# Mutating a nanobody against a TusA family sulfurtransferase

The target was a bacterial sulfurtransferase TusA family protein.

Target sequence: MRKTLDCTGLQCPLPVAKTSMALRRLEPGDELEVVCTDPGSLSDIPTLAEDLGHTVVSATDEGDRQVFVIRVAG

Starting nanobody, numbered sequentially along the chain: QVQLVESGGGLVQAGGSLRLSCAASGAGAPQVASTWFRQAPGKEREFVAAVLWFNDFKTYLPSVKGRFTISRDNAKNTVYLQMSSLKPEDTAVYYCGGLFEDEEDEDEYEYYWGQGTQVTVSS

The two are predicted to dock like this:
Amino acid sequence: MRKTLDCTGLQCPLPVAKTSMALRRLEPGDELEVVCTDPGSLSDIPTLAEDLGHTVVSATDEGDRQVFVIRVAG
Amino acid sequence: QVQLVESGGGLVQAGGSLRLSCAASGAGAPQVASTWFRQAPGKEREFVAAVLWFNDFKTYLPSVKGRFTISRDNAKNTVYLQMSSLKPEDTAVYYCGGLFEDEEDEDEYEYYWGQGTQVTVSS
């Protein structure tokens, strides 16, 4: 199962806070797609996911937005 | 109603240290994150540091990483920003921010901000 979290237009700490909360509500093997526009998210989202023990499936910098996919650890 | 009160600002020479404090009161819902922002004259408000409450994840503005440390004392409902190796470009009004769950909708959040405390770093 993959769920999308829209963090466009949000600045720190909202993307990391919302991502943390969303990951808590998912089950092992689920995926969370996070879409951000704040440049700090390029570092913060992957770092958060790895610190929580999850897998960063992809991290894409599209210039005007960043898209991350995180798989919840089982 | 949540109230955030900052203290600890002042005038300090370059290379010096200050510790800012932010005490929270009046919360009716769980706190999600604590933040520090700053605003220098003629500039937009700039994120400085944040800590997430339930997992203690911390993030910093790159230019202050290694010099500033955000921490909290849950017993006192207080968040700190320890600033060291201060530079003139750190001169700004520093604001404490709090992100809380909405009392009526736990999927929504409410922001609260303090009054700001002036930090001036002289060369």

The structures and binding effects described here, however plausible, were predicted rather than measured.

## Design 1: S34G + Y109I

Variant S34G + Y109I showed a large gain in predicted affinity and became the parent sequence. In CDR3, Y109 had rested against target K18, whereas I109 reached the hydrophobic L14 and M21, plausibly better partners for an aliphatic side chain. Binder F37 and F47 also gained contact with target P13. Position 34 in CDR1 made no steady contact, but glycine may have contributed indirectly.

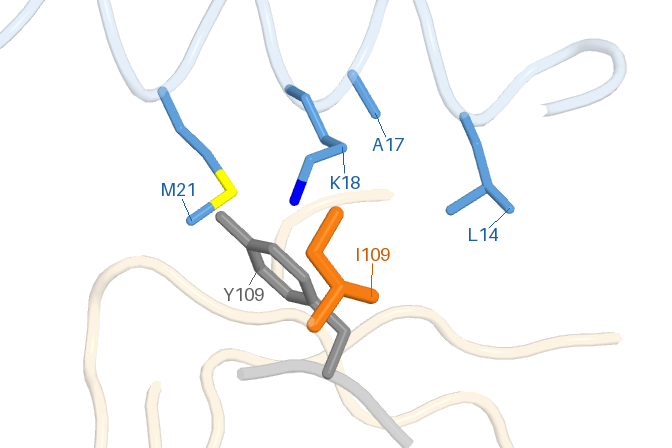
Y109I, with the old side chain gray, the new one orange, and target L14, A17, K18 and M21 blue. Throughout, dashed lines are the polar contacts of just the one model drawn; the text counts only contacts that most of the models share.

## Design 2: F54Y + L99K

The predicted outcome of F54Y + L99K for target engagement was a loss. In CDR2, Y54 met target R24 as F54 had. In CDR3, L99 had grazed target P13, L14 and A17, while K99 found no steady partner. A charge may be unwelcome beside that nonpolar patch.

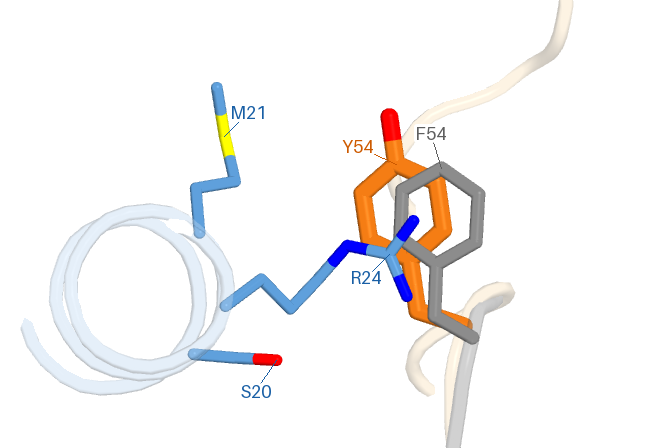
F54Y beside target S20, M21 and R24.

## Design 3: L52V + I109F

L52V + I109F was expected to weaken binding greatly. The shorter V52 in CDR2 kept target V16 but lost A17. F109 added target K18 to L14 and M21, yet binder V32 lost target M21, and binder F37 and F47 lost target P13. The bulkier ring may have disturbed the surrounding fit.

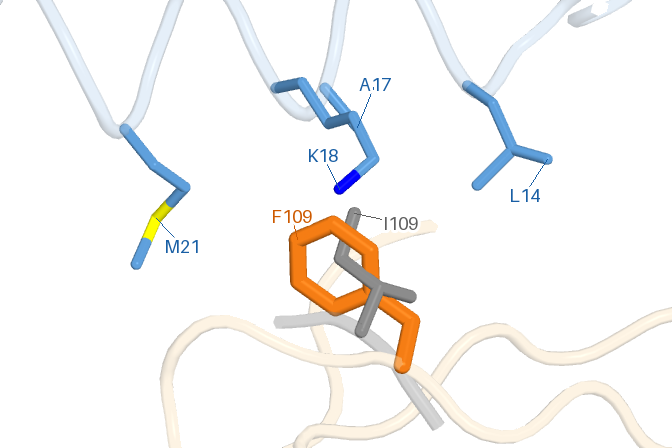
I109F among target L14, A17, K18 and M21.

## Design 4: F54S + I109V

Variant F54S + I109V roughly matched the parent sequence in predicted affinity and was not kept. S54 retained target R24 and added a hydrogen bond to S20, while V109 held target M21 but lost L14. Either both changes mattered little, or they offset each other.

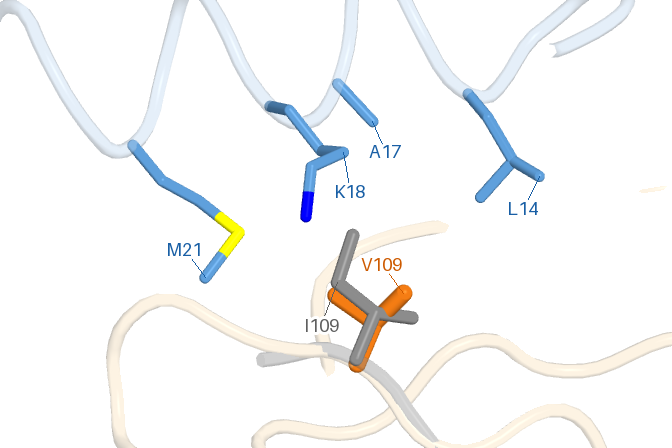
I109V with target L14, A17, K18 and M21.

## Design 5: L52N + E108R

The computed outcome of L52N + E108R was a large loss. Position 52 traded nonpolar contacts with target V16 and A17 for a hydrogen bond to S20, probably a poor exchange. E108 in CDR3 had brushed target K18 and M21, whereas R108 made no steady contact, perhaps repelled by the lysine. Binder T59 also lost its hydrogen bond to target D44.

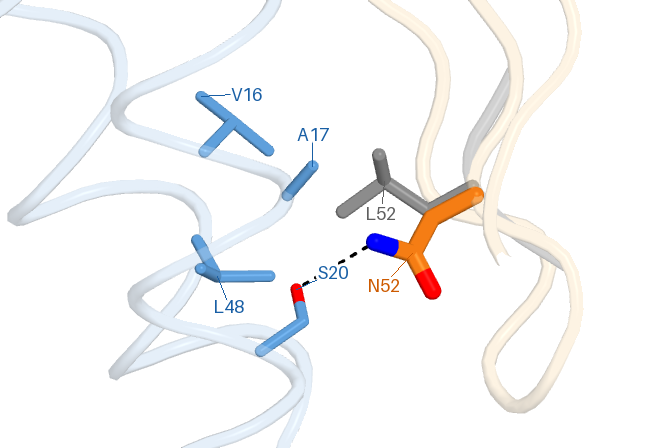
L52N near target V16, A17, S20 and L48.

## Design 6: L52I + T59V

L52I + T59V was predicted to leave binding about unchanged, so the parent sequence stayed. I52 preserved the contacts with target V16 and A17. V59 in CDR2 gave up the hydrogen bond to target D44 but lay against C12, V16 and D44, which may have compensated.

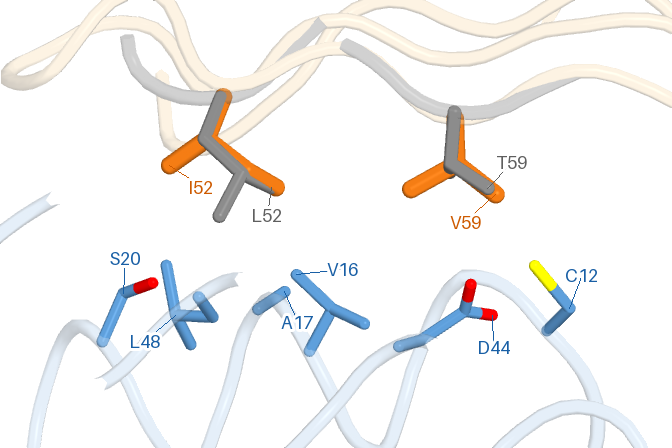
L52I + T59V with target C12, V16, A17 and D44.

## Design 7: A50M + D107P + I109D + Y111N

Variant A50M + D107P + I109D + Y111N suffered a large drop in predicted affinity. M50 touched more of the target, but P107 exchanged a salt bridge with target R25 for a backbone hydrogen bond to K18. D109 formed a salt bridge with that lysine, and both it and N111 left target L14. The new polar contacts apparently could not replace the hydrophobic ones.

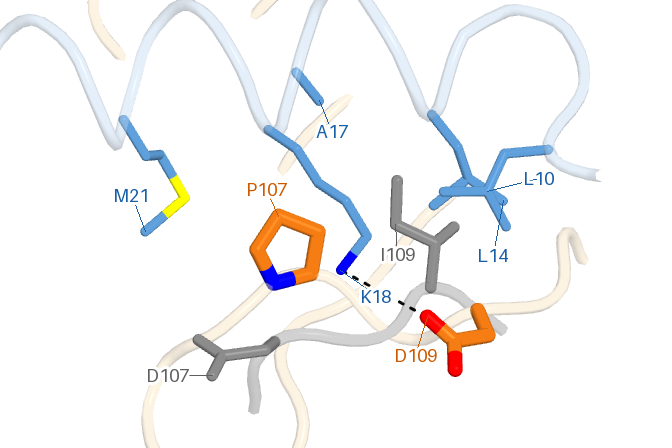
D107P + I109D near target L14, K18 and M21, with the old binder laid onto the new pose.

## Design 8: A33M + N55H

The modelled outcome of A33M + N55H was an improvement, and both mutations were carried forward. A33 in CDR1 had made no steady contact, whereas the long, flexible M33 reached target P13, V16 and A17, while binder L52 moved to target S20. In CDR2, H55 replaced a hydrogen bond to target S20 with one to the D51 backbone and leaned on target D51 and L52. Either mutation could have driven the gain.

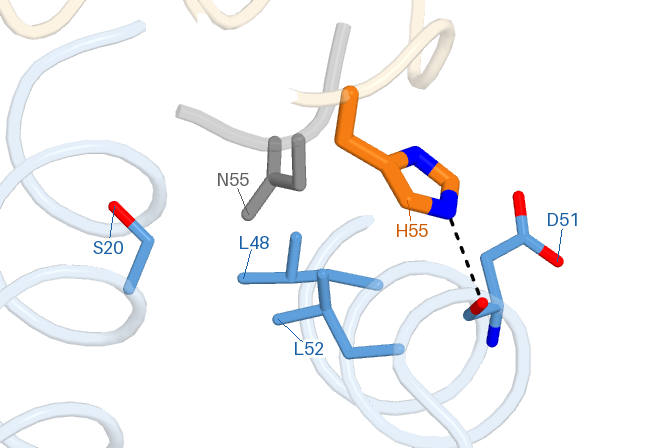
N55H beside target S20, L48, D51 and L52.

## Design 9: V32G + F57V + D107V + I109D

V32G + F57V + D107V + I109D was expected to weaken binding sharply. F57 in CDR2 had spanned target V16, D44, T47 and L48, but V57 reached only target L52. G32 and D109 surrendered hydrophobic packing, V107 lost the salt bridge to target R25, and the pose shifted. No single mutation could be blamed.

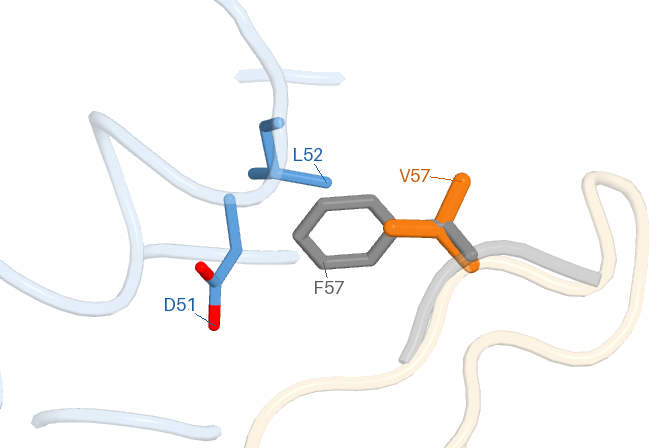
F57V near target D51 and L52, with the old binder overlaid on the new pose.

## Design 10: M33F + I109E

Variant M33F + I109E showed a large loss of predicted affinity. F33 touched target L14 in place of V16, and E109 abandoned target L14, A17 and M21 for a salt bridge with K18. As with aspartate, an acid at 109 seemed a poor substitute for isoleucine.

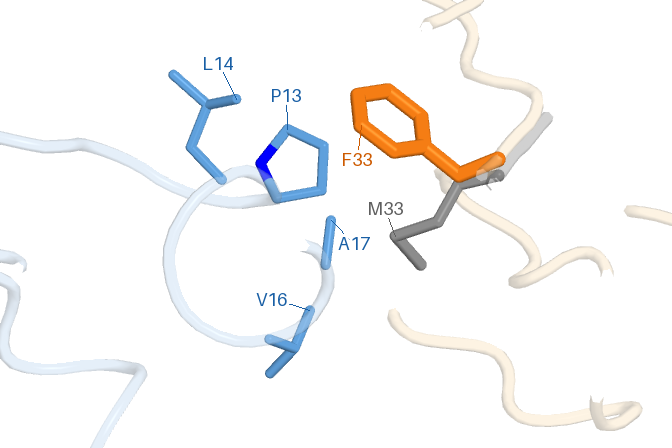
M33F among target P13, L14, V16 and A17.

## Design 11: T59H + E106Y

The predicted outcome of T59H + E106Y was a steep loss. H59 still hydrogen-bonded to target D44, but binder A50 and F57 lost target P13 and D44 respectively, suggesting crowding. In CDR3, Y106 replaced a salt bridge to target R25 with a backbone hydrogen bond.

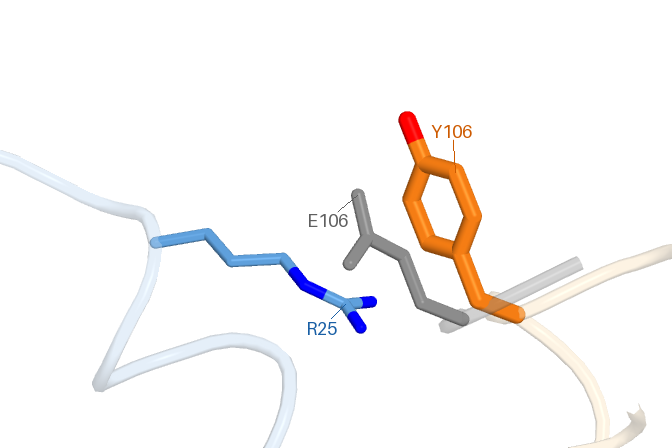
E106Y beside target R25.

## Design 12: P30R + Q31R + F54D + E106P

P30R + Q31R + F54D + E106P was predicted to strengthen binding and became the parent sequence. F54 had by then lacked a steady partner, whereas D54 formed a salt bridge with target R24, a plausible source of the gain. R30 in CDR1 settled against the same arginine despite their like charges, and R31 made no steady contact. P106 traded the salt bridge with target R25 for a backbone hydrogen bond, so that bridge appeared dispensable.

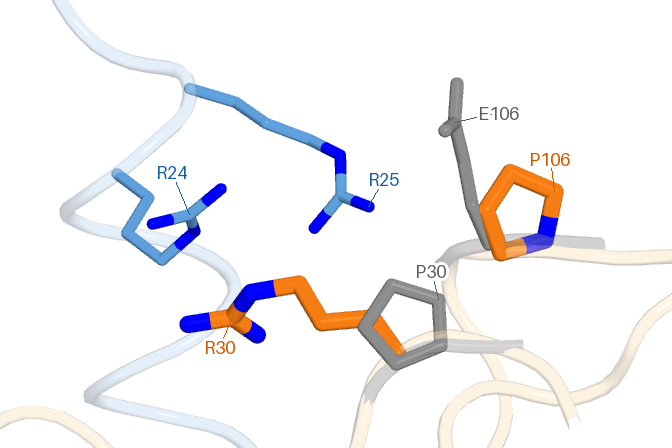
E106P + P30R with target R24 and R25.

## Design 13: R30Y + H55R

Variant R30Y + H55R lost predicted affinity. Y30 removed the like-charge pairing and hydrogen-bonded to target R24, which looked favorable. However, R55 kept only target L52, and losing the hydrogen bond to the D51 backbone may have mattered more.

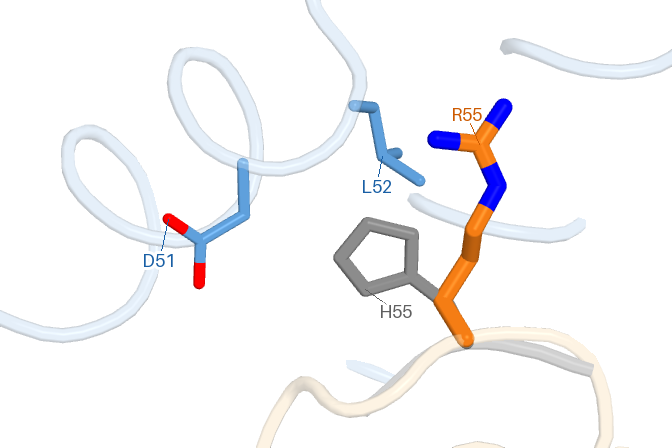
H55R beside target D51 and L52.

## Design 14: R30V + E101D

The computed outcome of R30V + E101D for engagement was a loss. V30 no longer reached target R24. In CDR3, D101 lost the salt bridge to target R25, probably because aspartate is one carbon shorter than glutamate. The bridge between binder E108 and target K18 also disappeared.

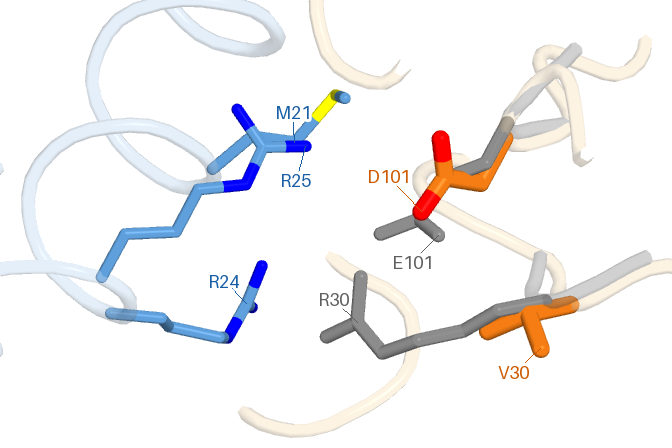
E101D + R30V near target M21, R24 and R25.

## Design 15: R30D + H55N

R30D + H55N was expected to weaken binding greatly. Despite its complementary charge, D30 made no steady contact with target R24. N55 hydrogen-bonded to target S20 instead of the D51 backbone, and binder V32 and M33 lost hydrophobic contacts, suggesting a looser fit of CDR1.

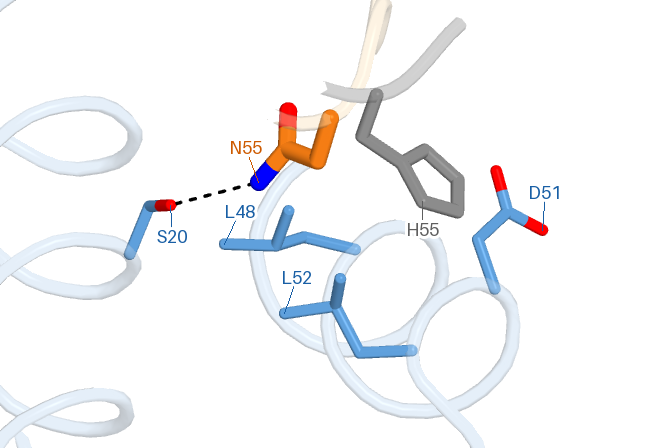
H55N with target S20, L48, D51 and L52.

## Design 16: R31P + D56G + K58T + Y111T

Variant R31P + D56G + K58T + Y111T was about level with the parent sequence in predicted affinity and was not adopted. Positions 31, 56 and 58 had no steady contacts before or after. T111 lost target L14, suggesting that this contact was not essential.

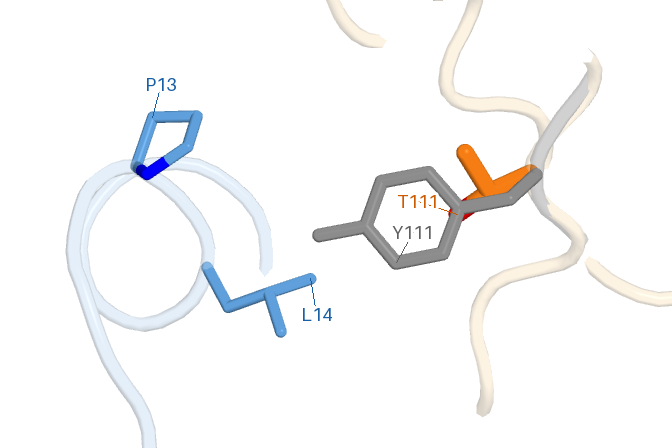
Y111T near target P13 and L14.

## Design 17: F57M + Y111I

The modelled outcome of F57M + Y111I was a loss. M57 retained target V16, D44, T47 and L48, while I111 only grazed L14. Since losing that contact had just been tolerated, the contacts did not explain the result. Perhaps a rigid ring at 57 fitted better.

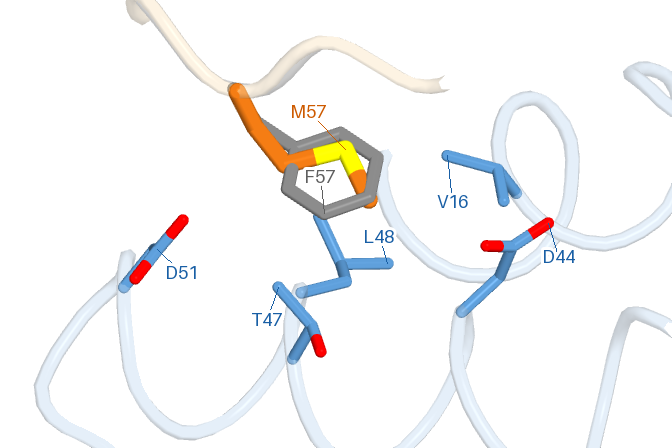
F57M among target V16, D44, T47 and L48.

## What the predictions favored

Design 12 was the best overall, with far stronger predicted binding than the start. It carried P30R + Q31R + A33M + S34G + F54D + N55H + E106P + Y109I.

Final sequence: QVQLVESGGGLVQAGGSLRLSCAASGAGARRVMGTWFRQAPGKEREFVAAVLWDHDFKTYLPSVKGRFTISRDNAKNTVYLQMSSLKPEDTAVYYCGGLFEDEEDPDEIEYYWGQGTQVTVSS

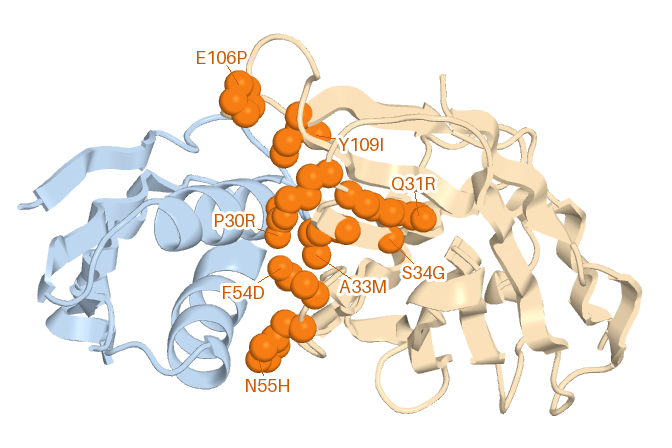
The final complex, with the target pale blue, the binder pale orange, and side chains that differ from the start as orange spheres.

The predictions favored a hydrophobic center, with binder V32, M33 and a branched aliphatic residue at 109 covering target P13, L14, V16, A17 and M21. Framework F37 and F47 flanked target P13, and the aromatic F57 lay across target V16, T47 and L48.

Around that center, they favored H55 against the target D51 backbone, a compact residue at 59, and acids within reach of the target's basic residues: D54 for R24, E101 and D107 for R25, and E108 for K18. Every design replacing binder R30 fared worse, though each carried a second mutation.

The predictions disfavored acids or aromatic rings at 109, valine or asparagine at 52, removal of the ring at 57, and a shorter acid at 101. Because mutations always came in groups, each of these preferences remained an inference.